# Redesigning a minibinder against a VRR-NUC domain protein

A loop phenylalanine, gripped by two binder helices, marks this site on a VRR-NUC domain-containing protein from Thalassococcus sp. S3. All structures and binding effects described here are computed predictions, not measurements.

Target sequence: MKSHISHLVGDSAWEGHAANLFESSSSVVSYAKNDHLGFEVYYMWGGSRRRYVPDFLVELINGRTLILEIKGQDSPQKRAKKDALDQWVAAVNQAGGFGQWCGDIAFAPHQLQDIIEKHAVS

Starting 88-residue minibinder: QKRRRENSIVLKVLKGLLAQLIIMDFPSEEIIEKIKKIMKSFGFSEEYAEAFLDKAKSIRSSFKSDSDKKKILEEFAEELIEEFKKKQ

The predicted pose of the binder on its target:
Amino acid sequence: MKSHISHLVGDSAWEGHAANLFESSSSVVSYAKNDHLGFEVYYMWGGSRRRYVPDFLVELINGRTLILEIKGQDSPQKRAKKDALDQWVAAVNQAGGFGQWCGDIAFAPHQLQDIIEKHAVS
Amino acid sequence: QKRRRENSIVLKVLKGLLAQLIIMDFPSEEIIEKIKKIMKSFGFSEEYAEAFLDKAKSIRSSFKSDSDKKKILEEFAEELIEEFKKKQ
Repeated sequence: MKSHISHLVGDSAWEGHAANLFESSSSVVSYAKNDHLGFEVYYMWGGSRRRYVPDFLVELINGRTLILEIKGQDSPQKRAKKDALDQWVAAVNQAGGFGQWCGDIAFAPHQLQDIIEKHAVS
Repeated sequence: QKRRRENSIVLKVLKGLLAQLIIMDFPSEEIIEKIKKIMKSFGFSEEYAEAFLDKAKSIRSSFKSDSDKKKILEEFAEELIEEFKKKQ
């Protein structure tokens, strides 16, 4: 598949697939798309600060809030994004006071079920 | 339907942004403006939002220990959540 097709068509297809999964999963309490909520993750790339907007926030039955990015972008940057997300989650959970968090990046729609179940299990 | 009303998710976003402001060593100006925007959209005054965020910055800069930080952060986050629920 061409990258342009995945950018334009895949986003709407992934949103529909994700919504269906969130609605049917016994591990999901609630969810919302993060397109107007303003939550961003900051990471370092090429010596400068960058940011990305994760696609969803998902409340899981174990009380965790899952920060979920669907469709990992550009291969050279995705490790930096994942590292920053992991660092954010680890630091915030360790500090406490802001609830319990988890984060993940899905690279294909078929990964979403496994990602949700992984984070819903203690 | 599991789709949540925006207020429930907005509370989680506010918690995340506050955590990023207080816990992470990163430029605070952009995060502060996002928190202000969300607070004002729910009826908080600019003055209240600025005072709240000044307190958040003070907490970030003056911690003595991890246990003190955790209690202070929990109380601080609960204050915002309580005021936010009153705006419902």

Each round makes replacements in the parent, the best design so far, and is judged against it. Replaced residues belong to the binder, and the partners they contact belong to the target.

## Round 1: A19→V, S41→K

Q: A19, in the first helix, packs against V92 and F98, while S41, in the second, has no lasting partner. What do valine and lysine do?

A: The design ranks lower. V19 adds contact with A91, which binder I23 loses, and K41 only grazes H36. The branched valine may crowd a space suited to alanine.

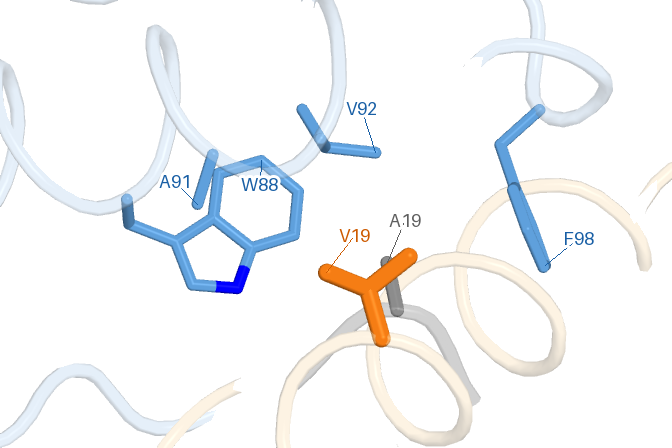
A19→V beside target W88, A91, V92 and F98, with the old side chain gray, the new one orange and target residues blue. Only one of the repeated predictions is pictured each time, with dashes for its possible hydrogen bonds; the text goes by what most predictions agree on, which may be fewer bonds.

## Round 2: K12→W, P27→R, K70→M

Q: K12, in the first helix, lies against E59 and T65, loop residue P27 against R49, and K70, in the fourth helix, against G96. How do these replacements fare?

A: Binding is predicted to weaken. W12 spreads onto A32, L57 and V58 and hydrogen-bonds to T65, M70 meets A95 and F98, and R27 brushes R49. Binder I9 loses Y31 and binder L73 loses F98, so the new packing may displace existing contacts.

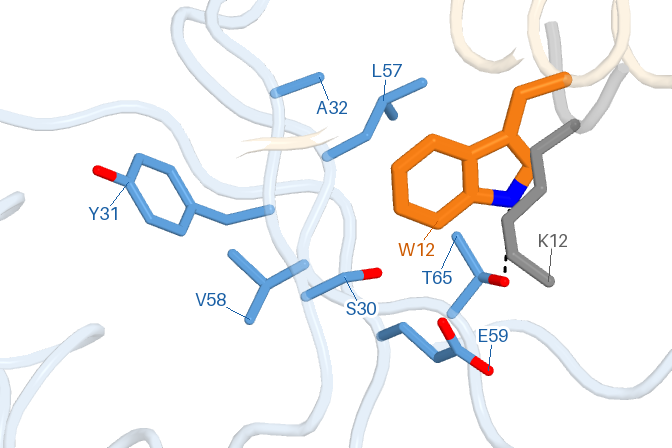
K12→W with target A32, L57, V58, E59 and T65.

## Round 3: L18→R, E30→D, L73→Y

Q: L18 and L73 flank F98 from different helices. E30, in the second helix, hydrogen-bonds to Y42 and forms salt bridges with R49 and R51. What follows when all three change?

A: The design ranks far lower and has no reliable pose. A charge and a bulky polar ring may disrupt the hydrophobic cradle around F98.

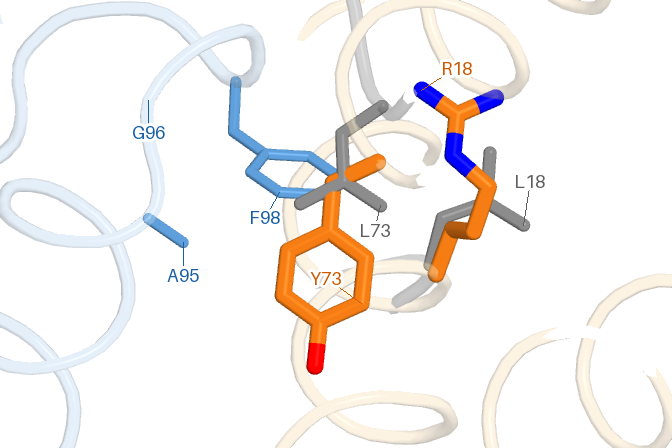
L73→Y and L18→R near target A95, G96 and F98.

## Round 4: K2→Y, A19→V

Q: K2, in the N-terminal loop, packs against E23 and hydrogen-bonds to the backbone of S25 and V28. A19 meets V92 and F98. How do tyrosine and valine compare?

A: The modelled interface deteriorates sharply, leaving the binder's placement uncertain. Valine was less damaging in round 1, which casts suspicion on the loss of lysine's amine, a good donor to backbone carbonyls.

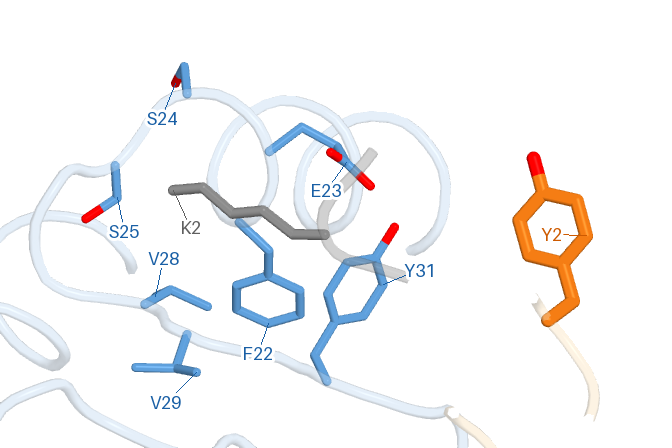
K2→Y, laid onto the parent's pose, near target E23, S25 and V28.

## Round 5: L17→R, E30→D, K34→Y

Q: L17, in the first helix, rests on F39. In the second, E30 engages Y42, R49 and R51, while K34 bonds to E40 and the G38 backbone but sits near the like-charged R51. What does rearranging these charges do?

A: The variant is predicted to bind more weakly. R17 keeps F39 and takes over the E40 salt bridge, and Y34 settles on L37 and G38. D30 keeps R51, loses Y42 and R49, and lies near the acidic E40. The gains apparently fail to cover the losses.

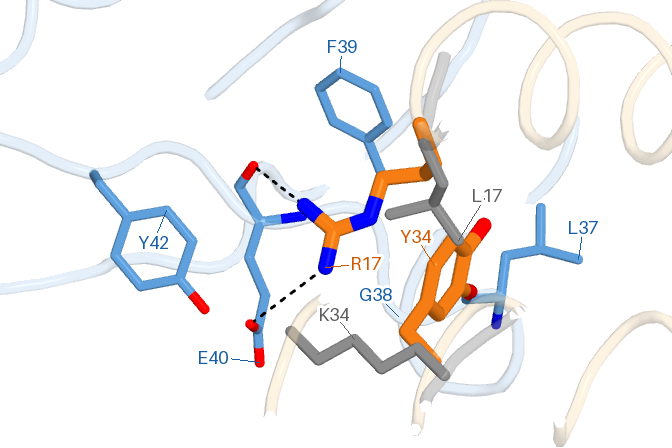
K34→Y and L17→R with target L37, G38, F39 and E40.

## Round 6: K15→T, L17→I, L18→I

Q: Along the first helix, K15 grazes F98 and W101, L17 packs against F39, and L18 against F98. What is the effect of threonine and isoleucines?

A: The design ranks lower. T15 and I18 pack against F98, but I17 only skims L37 and F39. All three branch next to the backbone, which tends to disfavor a helix and may contribute.

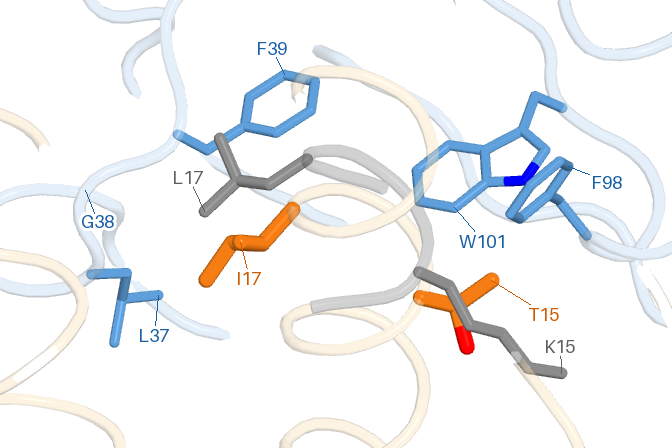
L17→I and K15→T near target L37, F39, F98 and W101.

## Round 7: Q1→S, K12→R, M24→L

Q: Terminal Q1 brushes E23, K12 lies against E59 and T65, and M24, in the first helix, packs against W88. How does this set perform?

A: The modelled interface improves, and this design becomes the parent. R12 adds a salt bridge with E59 and hydrogen bonds to T65 and the G63 backbone, while S1 and L24 keep their predecessors' contacts. Arginine's broad, donor-rich tip is a plausible cause, though it is not tested alone.

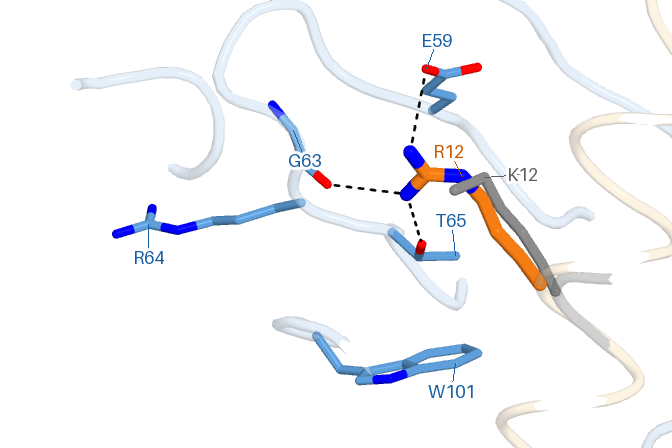
K12→R with target E59, G63 and T65.

## Round 8: E6→D, R12→Q

Q: Loop residue E6 packs against A32, and R12 engages E59, G63 and T65. What happens with aspartate and glutamine?

A: The ranking is essentially unchanged, and the parent stays. D6 loses A32, and Q12 keeps only the T65 hydrogen bond. The E59 salt bridge therefore seems dispensable here.

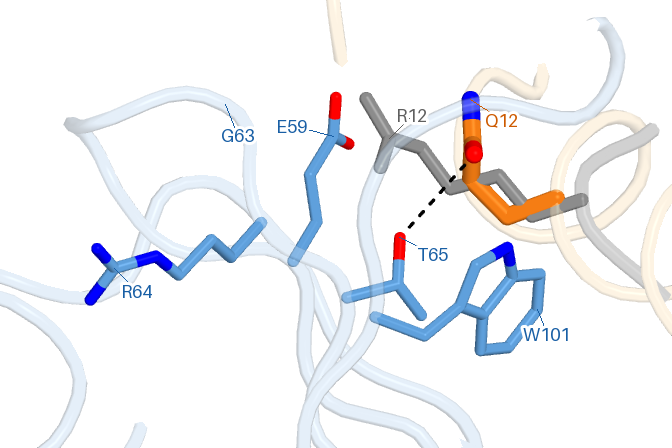
R12→Q near target E59, G63 and T65.

## Round 9: E6→L, R12→K

Q: The same positions, contacting A32 and the E59, G63 and T65 patch, now take leucine and lysine. What results?

A: Predicted binding weakens. L6 only grazes L37, K12 keeps just the T65 hydrogen bond, and binder I9 loses Y31. Glutamine made that same bond without penalty, so the contacts at position 12 do not explain the difference.

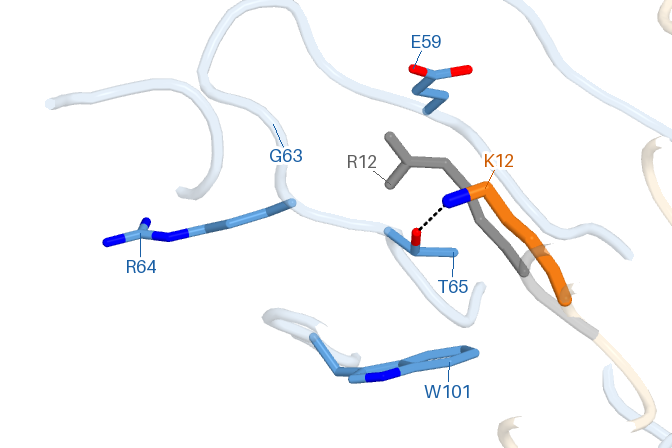
R12→K beside target E59, G63 and T65.

## Round 10: K2→Y, R12→K, F26→M

Q: K2 bonds to the backbone of F22, S25 and V28, R12 engages E59, G63 and T65, and loop residue F26 rests on Y42. Where does this combination rank?

A: It ranks below the parent. Y2 finds no lasting partner, K12 packs against E59 and T65 without polar bonds, and M26 keeps Y42. As in round 4, losing the N-terminal anchor is a likely contributor.

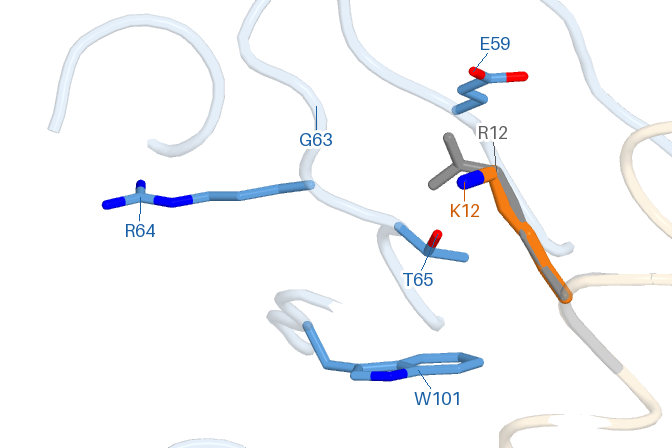
R12→K with target E59, G63 and T65.

## Round 11: R5→K, E30→D, K70→S

Q: Loop residue R5 lies on V29 and S30 and bonds to the V29 backbone. E30 pairs with R51 near the like-charged E40, and K70 touches G96. What do shorter side chains do?

A: The design roughly ties with the parent, which is kept. K5 retains S30, D30 retains R51, and S70 hydrogen-bonds to the A95 backbone. These positions appear tolerant, so aspartate may not have driven the earlier declines.

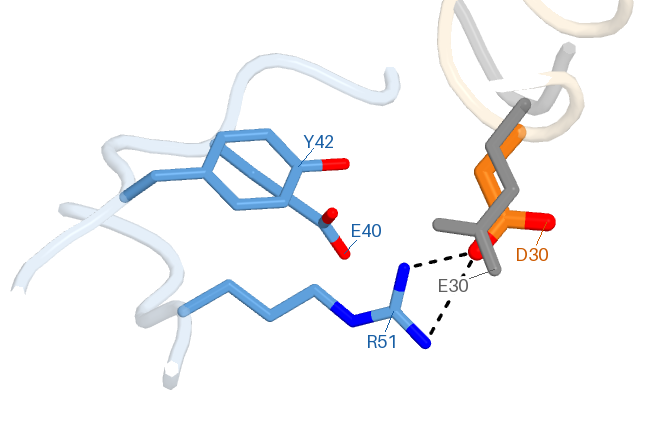
E30→D near target E40, Y42 and R51.

## Round 12: A19→Q, A77→G

Q: A19 meets V92 and F98, and A77, in the fourth helix, also packs against F98. What comes of enlarging one and trimming the other?

A: The modelled interface deteriorates. Q19 keeps its packing and hydrogen-bonds to W101, but G77 hardly reaches F98 and binder I23 loses it. The cradle probably loosens, and glycine may also destabilize its helix.

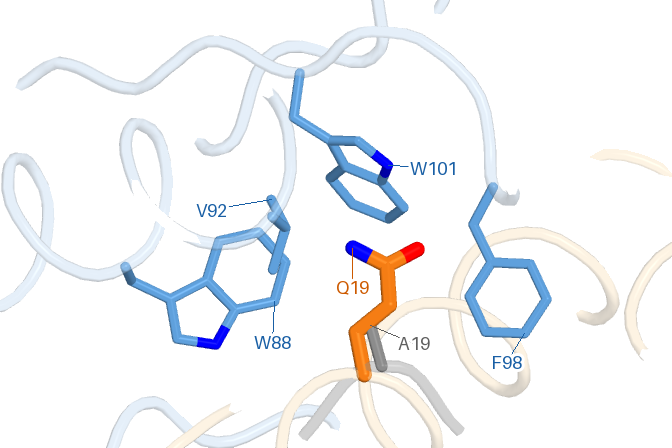
A19→Q with target V92, F98 and W101.

## Round 13: R12→V, A19→G, L73→Y

Q: R12 engages E59, G63 and T65, while A19 and L73 both pack against F98. How do valine, glycine and tyrosine fare?

A: The design ranks far lower, with no dependable placement. Valine cannot make arginine's polar bonds, and glycine removes a packing methyl group. Tyrosine at 73 also featured in round 3's steep fall, making it a suspect.

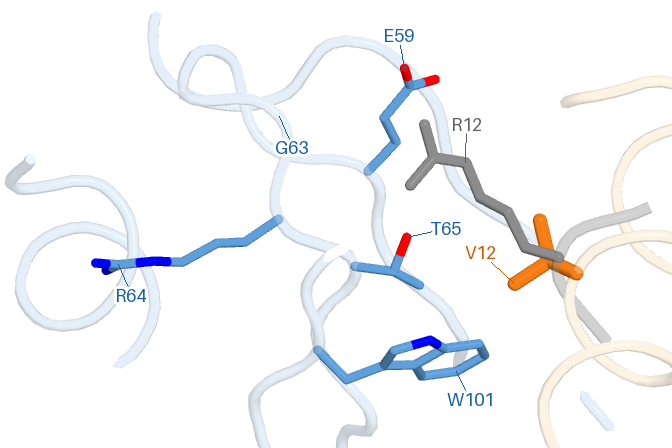
R12→V near target E59, G63 and T65.

## Round 14: E6→M, I9→D, L73→F

Q: E6 touches A32 and L73 touches F98. I9, in the first helix, covers the target's sheet at S30 to A32 and L57 to E59. What is the predicted effect?

A: The variant is expected to bind more weakly. D9 packs only against A32 and L37, M6 skims L37, and F73 meets G97 and F98. An acid is probably ill suited to this largely nonpolar patch bordering E59.

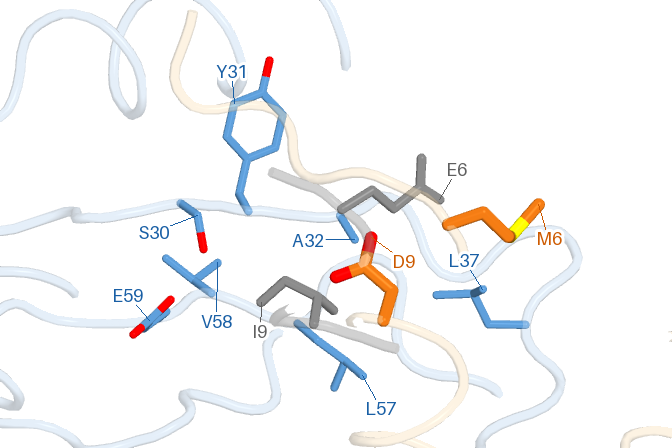
I9→D and E6→M near target Y31, A32, L37, L57 and E59.

## Round 15: I9→F, P27→F

Q: I9 covers that same sheet, while P27 now only brushes R49. What does phenylalanine do at both positions?

A: This design ranks higher and becomes the parent. F9 packs against S30, Y31, A32, L37 and L57, while F27 has no lasting target contact. The ring probably fills the hydrophobic patch well, although removing proline could also help by reshaping the loop.

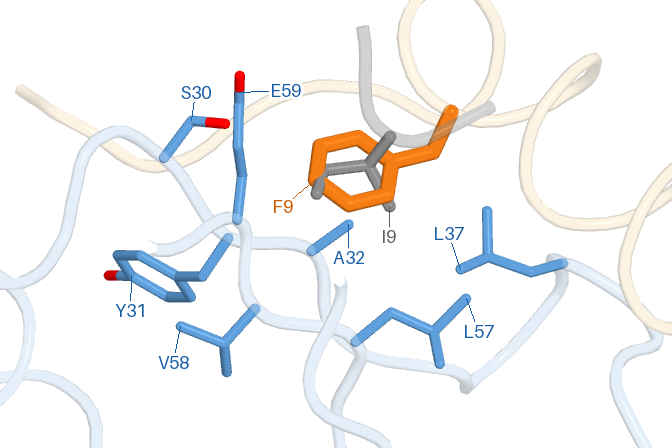
I9→F with target S30, Y31, A32, L37 and L57.

## Round 16: R3→L, Q20→L, F76→K

Q: Loop residue R3 lies on Y31 and bonds through its backbone to E23. Q20, in the first helix, hydrogen-bonds to W88 and the backbone of E40 and Y42. F76, in the fourth, packs against F98. How do the replacements compare?

A: Predicted binding is much weaker, and no trustworthy pose emerges. Leucine cannot supply glutamine's hydrogen bonds, and lysine puts a charge beside F98. Either could be responsible, and the change at 3 may contribute.

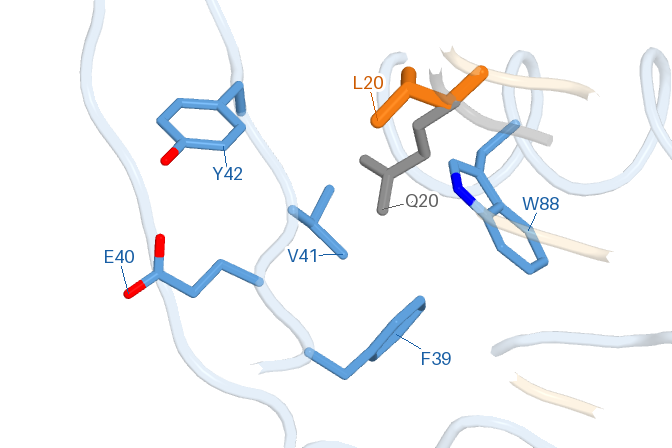
Q20→L near target E40, Y42 and W88.

## Round 17: K37→R, K69→D, E74→S

Q: K37, in the second helix, has no lasting target partner. In the fourth, K69 grazes A95 and E74 grazes G97. What do these peripheral changes bring?

A: The design ranks higher, and all three are kept. R37 and D69 make no sustained target contact, and S74 still only brushes G97. The contacts do not explain the gain.

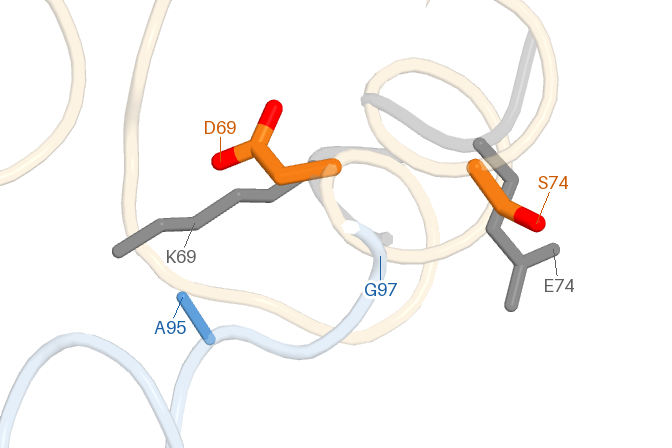
E74→S and K69→D near target A95 and G97.

## The resulting design

The round 17 design is the best overall and ranks far above the start, with a confidently modelled interface. It carries Q1→S, I9→F, K12→R, M24→L, P27→F, K37→R, K69→D and E74→S.

Its sequence: SKRRRENSFVLRVLKGLLAQLIILDFFSEEIIEKIKRIMKSFGFSEEYAEAFLDKAKSIRSSFKSDSDDKKILSEFAEELIEEFKKKQ

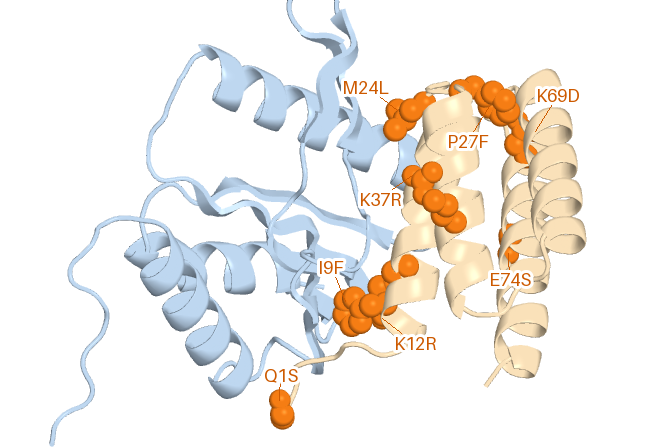
The whole final complex, with the target pale blue, the binder pale orange and side chains that differ from the start as orange spheres.

## What this target wants

Because replacements came in groups, these preferences are inferences. The predictions favor a close hydrophobic cradle around target F98, built from binder L18, I22, I23, L73 and F76, with small alanines at 19 and 77. They also favor phenylalanine at binder position 9, over target Y31, A32, L37 and L57, and a nonpolar residue at 24 against target W88.

Among the binder's polar anchors, the predictions favor K2 against the target backbone around S25 and Q20 between target W88 and the E40 to Y42 backbone. Arginine suits position 12 beside target E59 and T65, though glutamine appears tolerated. Binder K34 and E30 offer complementary charges to target E40 and R49, and aspartate can serve at 30.

The predictions argue against tyrosine at 2, an acid at 9, leucine at 20, resizing the alanines, and placing charges at 18 or 76 or aromatic rings at 73. An added contact is of doubtful value when it displaces the packing around it.